The starting design is a 64-residue minibinder that lays two helices and a trailing loop against a mostly helical surface of an IS110 family transposase from Actinomycetes. All structures and binding effects described here are predicted by computation, and none has been measured in a laboratory.

The target sequence, which may be a single domain of the protein, is: PGGEIYLSFPGLGNRLAARIAGEIGDHIEQFNSPNALQCYAGTAPVTRRSGRSELVVARRLAHNRYLGAAVHQWAFCSLRRSRWARAFYDTKIANGKSHHSALRALANRWLEILWHCLTHTVRYDETVHIRNLHTQPAA

The starting binder sequence is: MTKEEKEEIKEAFFKALVEAQDELEKAGESEELEELFDDIVDEAFNLAAKIYAAYAGEDEDDFF

Folding the sequences together gives this model.
């Protein structure tokens, strides 16, 4: 029901949008926060600190690998379609991150923005996003 | 394969993909090339995952 929202994002064409929408589903409210969606996609940094038995089940549930693959592809496709996305990526490379890690970080950031857009039923607007970056340094 | 060798394969793919995109942009573009590029990227990601799975002995979805 939010197909036009998905298609408003740079680098997100019809096929890729359908893949991502299909994995997220129609009920974005099932993800209580952007971090919940990020963990579901497997793009958020994961720290292993304990031997909790949840690791096997949580890894399968927390890592929708099809969604993860799609959002990595989205991140790559956005590099030529969004100046802030390319700058974000370039900064990670300049700081010594691998290409894979830089794209995953970008994908993670895109999912945060997507979560907000889906939750508030608004289309992506790069000008608004860039303005928000200037007012939220922890973005 | 070691964990490090698997990560090197993934890094080689992503690095090559970004570099290829940058070179194509320098060569000039048309609307037809833009659409073809998107299709090629979709196929490249699918193919890389299949090759990785065959070579590393892992699931295609573990590539990402």
């Amino acid at each position: 029901p939010g197909g036009e929202i998905y298609l408003s994002f740079p680098g997100l064409g019809n096929r890729l949008a359908a893949r991502i929408a299909g994995e997220i589903g129609d009920h974005i409210e099932q993800f209580n926060s952007p971090n919940a969606l990020q963990c579901y996609a497997g793009t958020a940094p994961v720290t292993r600190r304990s031997g909790r038995s949840e690791l096997v089940v949580a890894r399968r549930l927390a890592h929708n690998r099809y969604l993860g693959a799609a959002v990595h592809q989205w991140a790559f496709c956005s590099l030529r379609r969004s100046r802030w996305a390319r700058a974000f990526y370039d900064t990670k490379i300049a700081n010594g991150k691998s290409h894979h890690s830089a794209l995953r970080a970008l994908a993670n950031r895109w999912l945060e923005i997507l979560w907000h857009c889906l939750t508030h039923t608004v289309r992506y607007d790069e000008t608004v996003h860039i303005r928000n970056l200037h007012t939220q340094p922890a973005a | 394969m070691t964990k490090e060798e698997k990560e090197e394969i993934k890094e080689a793919f992503f690095k090559a993909l970004v570099e290829a995109q940058d070179e194509l942009e320098k060569a000039g573009e048309s609307e037809e090339l833009e659409e073809l590029f998107d299709d090629i990227v979709d196929e490249a990601f699918n193919l890389a995952a299949k090759i990785y799975a065959a070579y590393a002995g892992e699931d295609e979805d573990d590539f990402f």

The binder's first helix runs past the target's His99 and His100 toward Phe76. Its second helix lies across the target's Gln73 and Phe76 and pairs acidic side chains with several arginines, while the trailing loop reaches the target's Arg65, Ala69 and His72. Each trial mutates the current lead, the best binder so far, and is compared with it.

The first trial changes Glu11 to Asp in the first helix. The glutamate rests against the target's Ser98 and His99, hydrogen bonding to the His99 side chain and the backbone of His99 and His100. The variant is superior by the score and becomes the current lead. Aspartate loses the side-chain bond but keeps both backbone bonds, suggesting that a shorter acid fits this spot more neatly.

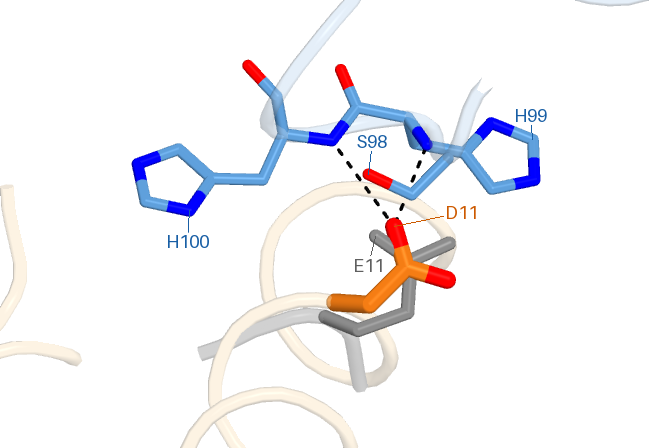
Glu11 to Asp beside the target's Ser98, His99 and His100, with the old side chain gray, the new one orange and target residues blue. Each close-up shows one of several predicted models, with close polar atoms joined by dashes; some don't hold up in repeat predictions, and the text doesn't count them.

The second trial changes Gln21 to Glu, where the first helix meets the target's Phe76 and Arg80. The score rates this inferior, and glutamine stays. Glutamate keeps both contacts and forms a salt bridge with Arg80, but the binder's Phe37 loses touch with that arginine. Placing a charge beside an aromatic ring may cost more than the bridge returns.

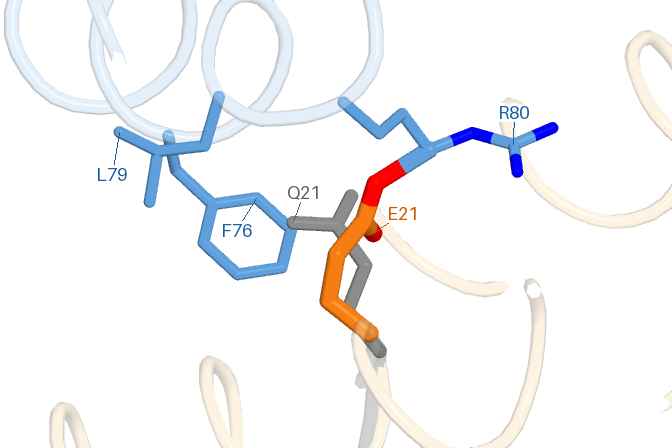
Gln21 to Glu near the target's Phe76, Leu79 and Arg80.

Next comes Lys15 to Leu, at a first-helix position that leans on the target's His99. The result is inferior by the score and is discarded. Leucine also touches His99, so the contacts do not explain the decline.

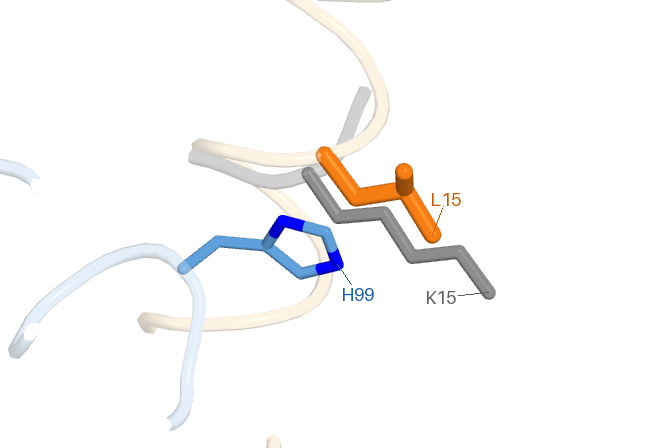
Lys15 to Leu beside the target's His99.

The fourth trial combines Glu25 to Val, Glu43 to Leu and Asp61 to Ser. Glu25, in the first helix, touches the target's Arg80; Glu43, in the second, has no lasting target contact; and Asp61, in the trailing loop, touches the target's Arg65. The combination proves superior by the score, and all three are carried forward. Each position keeps its contact, or lack of one. Trimming the binder's considerable negative charge might help, but no single mutation can be credited.

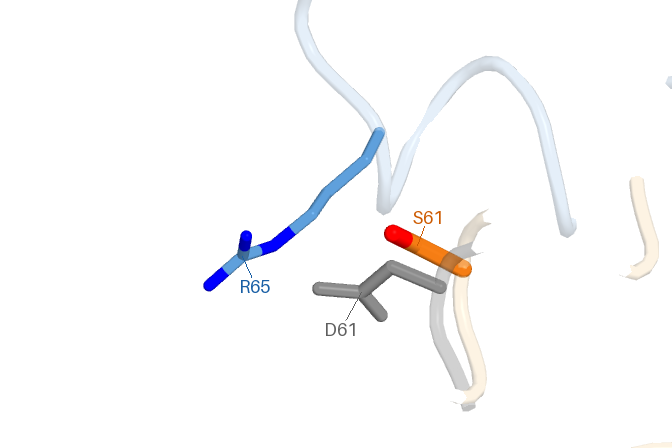
Asp61 to Ser beside the target's Arg65.

The fifth trial changes Gln21 to Leu. In the current lead, this glutamine contacts the target's Phe76 and Arg80 and hydrogen bonds to the Phe76 backbone. Leucine is superior by the score and is adopted. It gives up the hydrogen bond, keeps both neighbours and adds the target's Leu79. Elsewhere, the binder's Glu7 gains a hydrogen bond to the target's His100, and its Glu29 a salt bridge to Arg80. Together with the glutamate result, this suggests that position 21 faces a patch better served by a hydrophobic side chain.

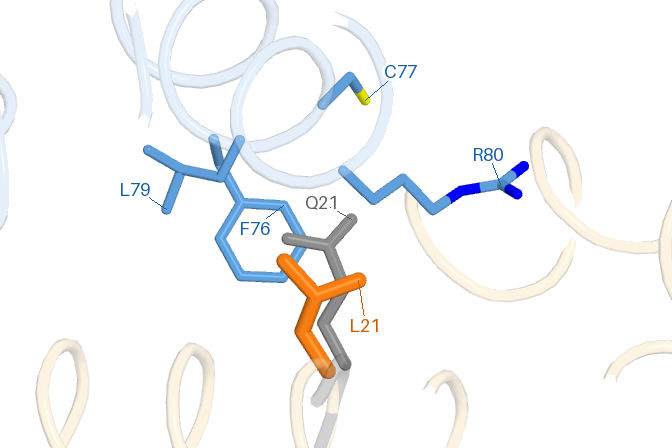
Gln21 to Leu among the target's Phe76, Cys77, Leu79 and Arg80.

The sixth trial makes the mutation Phe14 to Leu, replacing a first-helix ring that sits against the target's His99, His100 and Leu103. By the score it is inferior, so phenylalanine remains. Leucine reaches the same residues, probably with less surface, and the binder's new Glu7 and Glu29 interactions disappear.

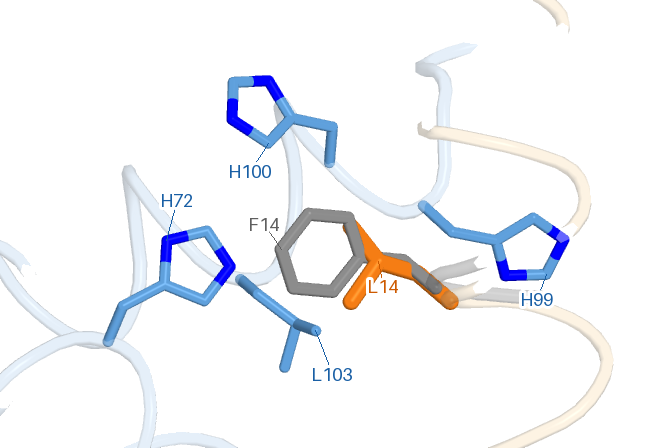
Phe14 to Leu near the target's His72, His99, His100 and Leu103.

In the second helix, Asp38 to Leu replaces a side chain that now only grazes the target's Gly13 and Arg15. This variant is inferior by the score and is dropped. Leucine finds the target's Cys77, but that contact may not make up for removing an acid from an arginine-rich neighbourhood.

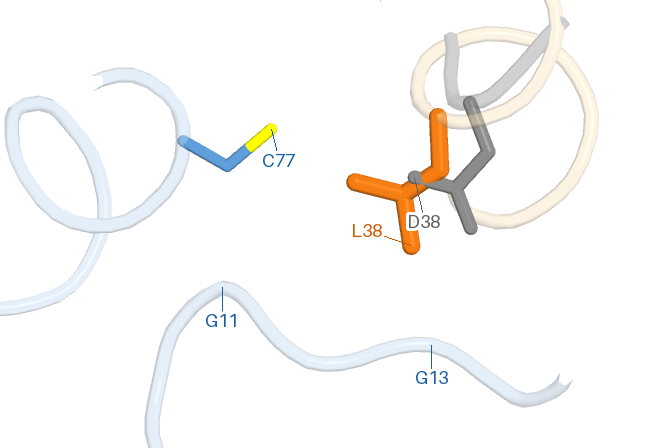
Asp38 to Leu near the target's Gly11, Gly13 and Cys77.

The eighth trial changes Val41 to Phe, where the second helix nestles against the target's Gln73, Phe76 and Cys77. The score finds it far inferior, and valine is retained. Of those neighbours the ring keeps only Phe76, and contacts shift elsewhere along the interface. The space is probably too tight for so large a side chain.

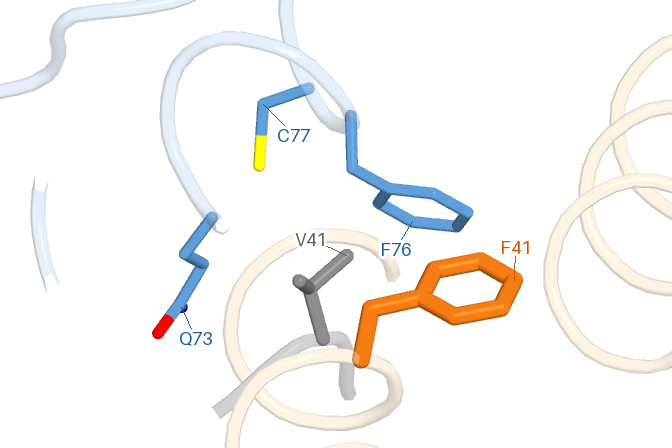
Val41 to Phe against the target's Gln73, Phe76 and Cys77.

The ninth trial joins Lys10 to Arg and Asp22 to Ser, both in the first helix, with Phe63 to Tyr in the trailing loop. Lys10 and Phe63 merely brush the target's His100, whereas Asp22 forms a salt bridge with its Arg86. The set is far inferior by the score, and none of it is kept. The prediction no longer places the binder reliably, so new contacts cannot be read. Loss of the salt bridge is a plausible cause, though the trial does not isolate it.

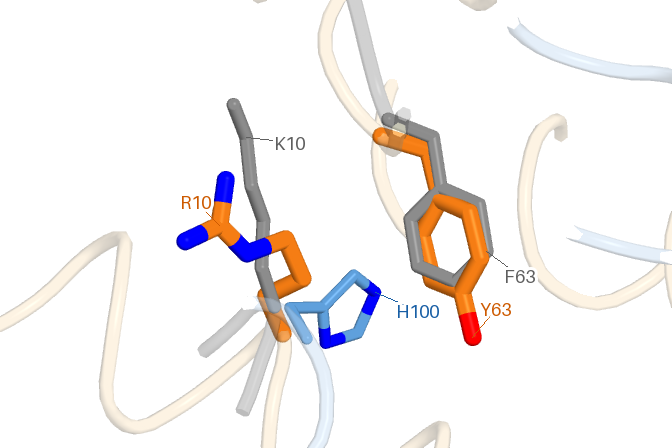
Lys10 to Arg and Phe63 to Tyr near the target's His100.

With Phe45 to Ser, the tenth trial alters a second-helix residue lying over the target's Gln73 and Phe76. The variant falls far below the current lead, inferior by the score, and is set aside. Serine still touches both residues and hydrogen bonds to Gln73, and the binder's Asp38 gains salt bridges to the target's Arg80 and Arg81. These polar gains apparently cannot replace the ring's broad hydrophobic surface.

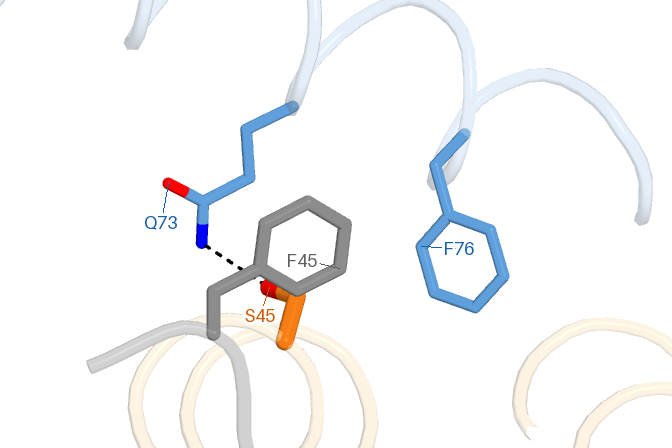
Phe45 to Ser beside the target's Gln73 and Phe76.

The eleventh trial changes the binder's Lys15 to Arg, again at the contact with the target's His99. Arginine is inferior by the score, leaving lysine in place. The His99 contact persists, but the binder's Glu7 and Asp11 lose their hydrogen bonds to the target's His100. Since both leucine and arginine fall short, lysine's slim, flexible shape may matter beyond its charge.

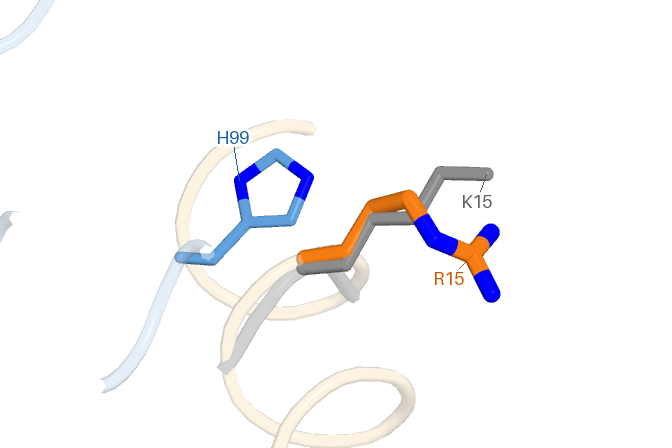
The binder's Lys15 to Arg beside the target's His99.

Asp42 to Thr follows, at a second-helix position that forms a salt bridge with the target's Arg15 and a hydrogen bond with its Gln73. The score marks the mutation as inferior, and it is not adopted. Threonine preserves the hydrogen bond but cannot make the salt bridge, which points to the charge as the valuable feature.

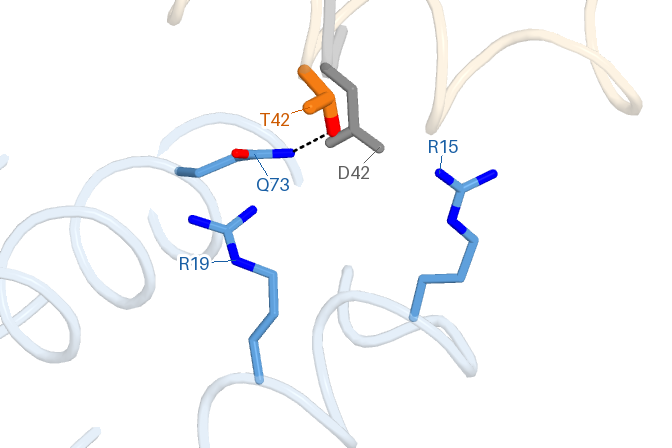
Asp42 to Thr near the target's Arg15, Arg19 and Gln73.

The thirteenth trial changes Phe37 to Leu in the second helix, where the ring contacts the target's Cys77 and Arg80. This is far inferior by the score, and the current lead stands. Leucine holds only Arg80, and the binder's Leu21 loses contact with both Leu79 and Arg80. The ring therefore seems to support a cluster involving both binder helices.

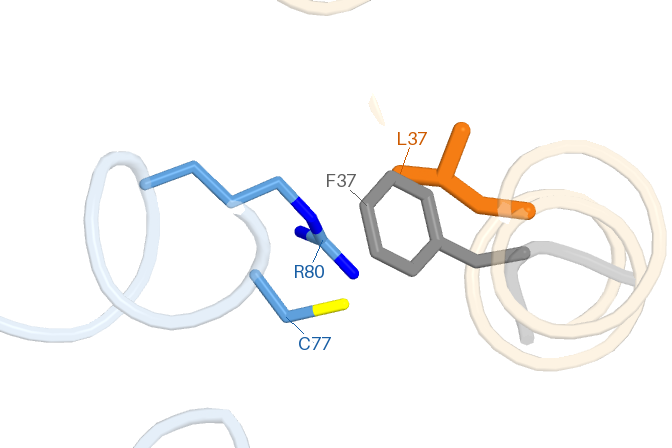
Phe37 to Leu beside the target's Cys77 and Arg80.

In the loop between the helices, Glu29 to Lys reverses the charge of a residue that forms a salt bridge with the target's Arg80. The variant emerges superior by the score and becomes the current lead. Lysine sits close to Arg80, where like charges should repel, so the contacts do not account for the gain. The bridge is evidently dispensable in the model.

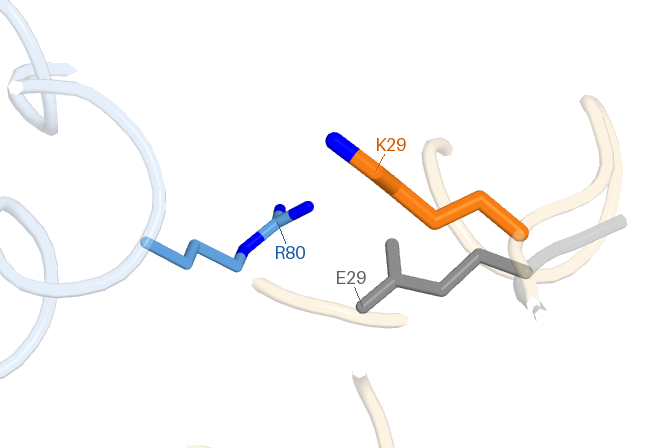
Glu29 to Lys near the target's Arg80.

The fifteenth trial changes Phe14 to Met, at the contact with the target's His99, His100 and Leu103. Methionine is inferior by the score and is not carried forward. It exchanges Leu103 for the target's His72, while the binder's Glu7 loses hold of His100. As with leucine, the likely shortcoming is the absence of a flat aromatic face against the histidines.

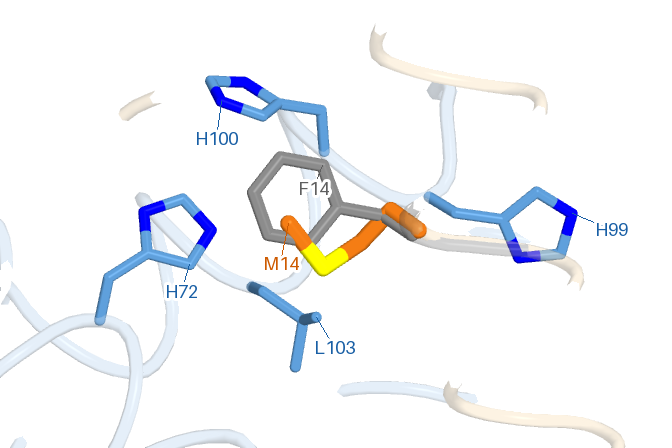
Phe14 to Met near the target's His72, His99, His100 and Leu103.

The sixteenth trial changes Phe45 to Tyr, adding a hydroxyl to the ring over the target's Gln73 and Phe76. The score judges it inferior, so phenylalanine is kept. Tyrosine retains both contacts and hydrogen bonds to the target's His72, but the binder's Phe64 loses its backbone bond to that histidine, and its Asp62 loses a salt bridge to Arg65. The hydroxyl may compete with the trailing loop. Taken with serine, the result suggests a preference for a large, wholly nonpolar ring.

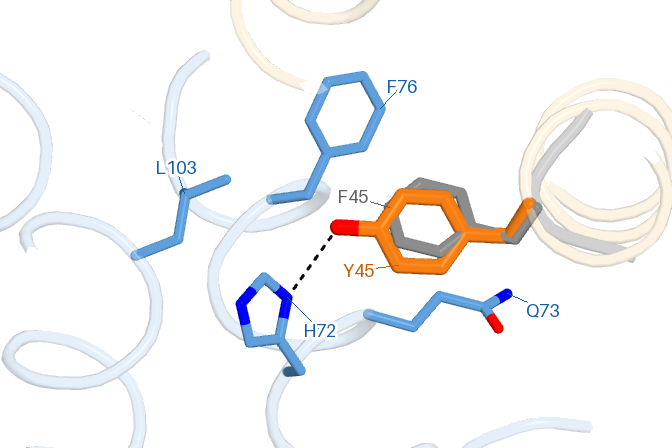
Phe45 to Tyr near the target's His72, Gln73, Phe76 and Leu103.

The best design overall is thus the lead from the fourteenth trial, carrying Glu11 to Asp, Gln21 to Leu, Glu25 to Val, Glu29 to Lys, Glu43 to Leu and Asp61 to Ser. It is far superior to the starting design by the score, and its interface is predicted with confidence.

Its sequence is: MTKEEKEEIKDAFFKALVEALDELVKAGKSEELEELFDDIVDLAFNLAAKIYAAYAGEDESDFF

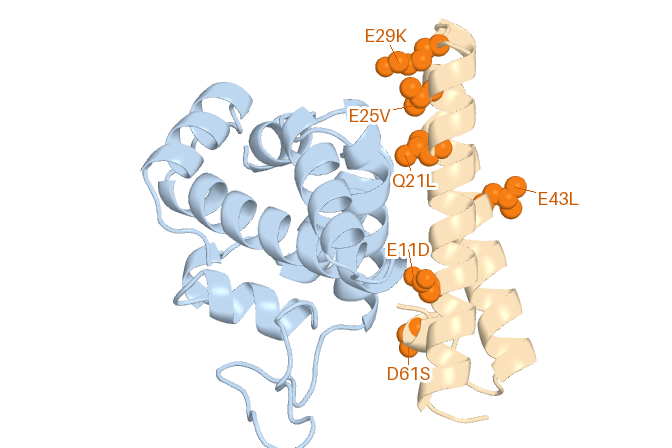
The final complex, with the target pale blue, the binder pale orange and side chains that differ from the start as orange spheres.

For this target, the predictions favor a closely fitted hydrophobic centre around its Phe76, Cys77 and Leu79, supplied by the binder's Leu21, Phe37, Phe45 and compact Val41. At the target's His99 and His100, they favor phenylalanine at binder position 14, lysine at 15, and a short acid at 11 that bonds to the backbone. Around this centre, they favor keeping the binder's Asp42 for the target's Arg15, its Asp38, and possibly its Asp22 for Arg86. The modelled results argue against shrinking the rings at binder positions 14, 37 and 45, enlarging 41, or introducing an acid at 21. They also caution against pursuing polar contacts for their own sake, since several variants gain a hydrogen bond or salt bridge and still fall behind, while others give one up and advance.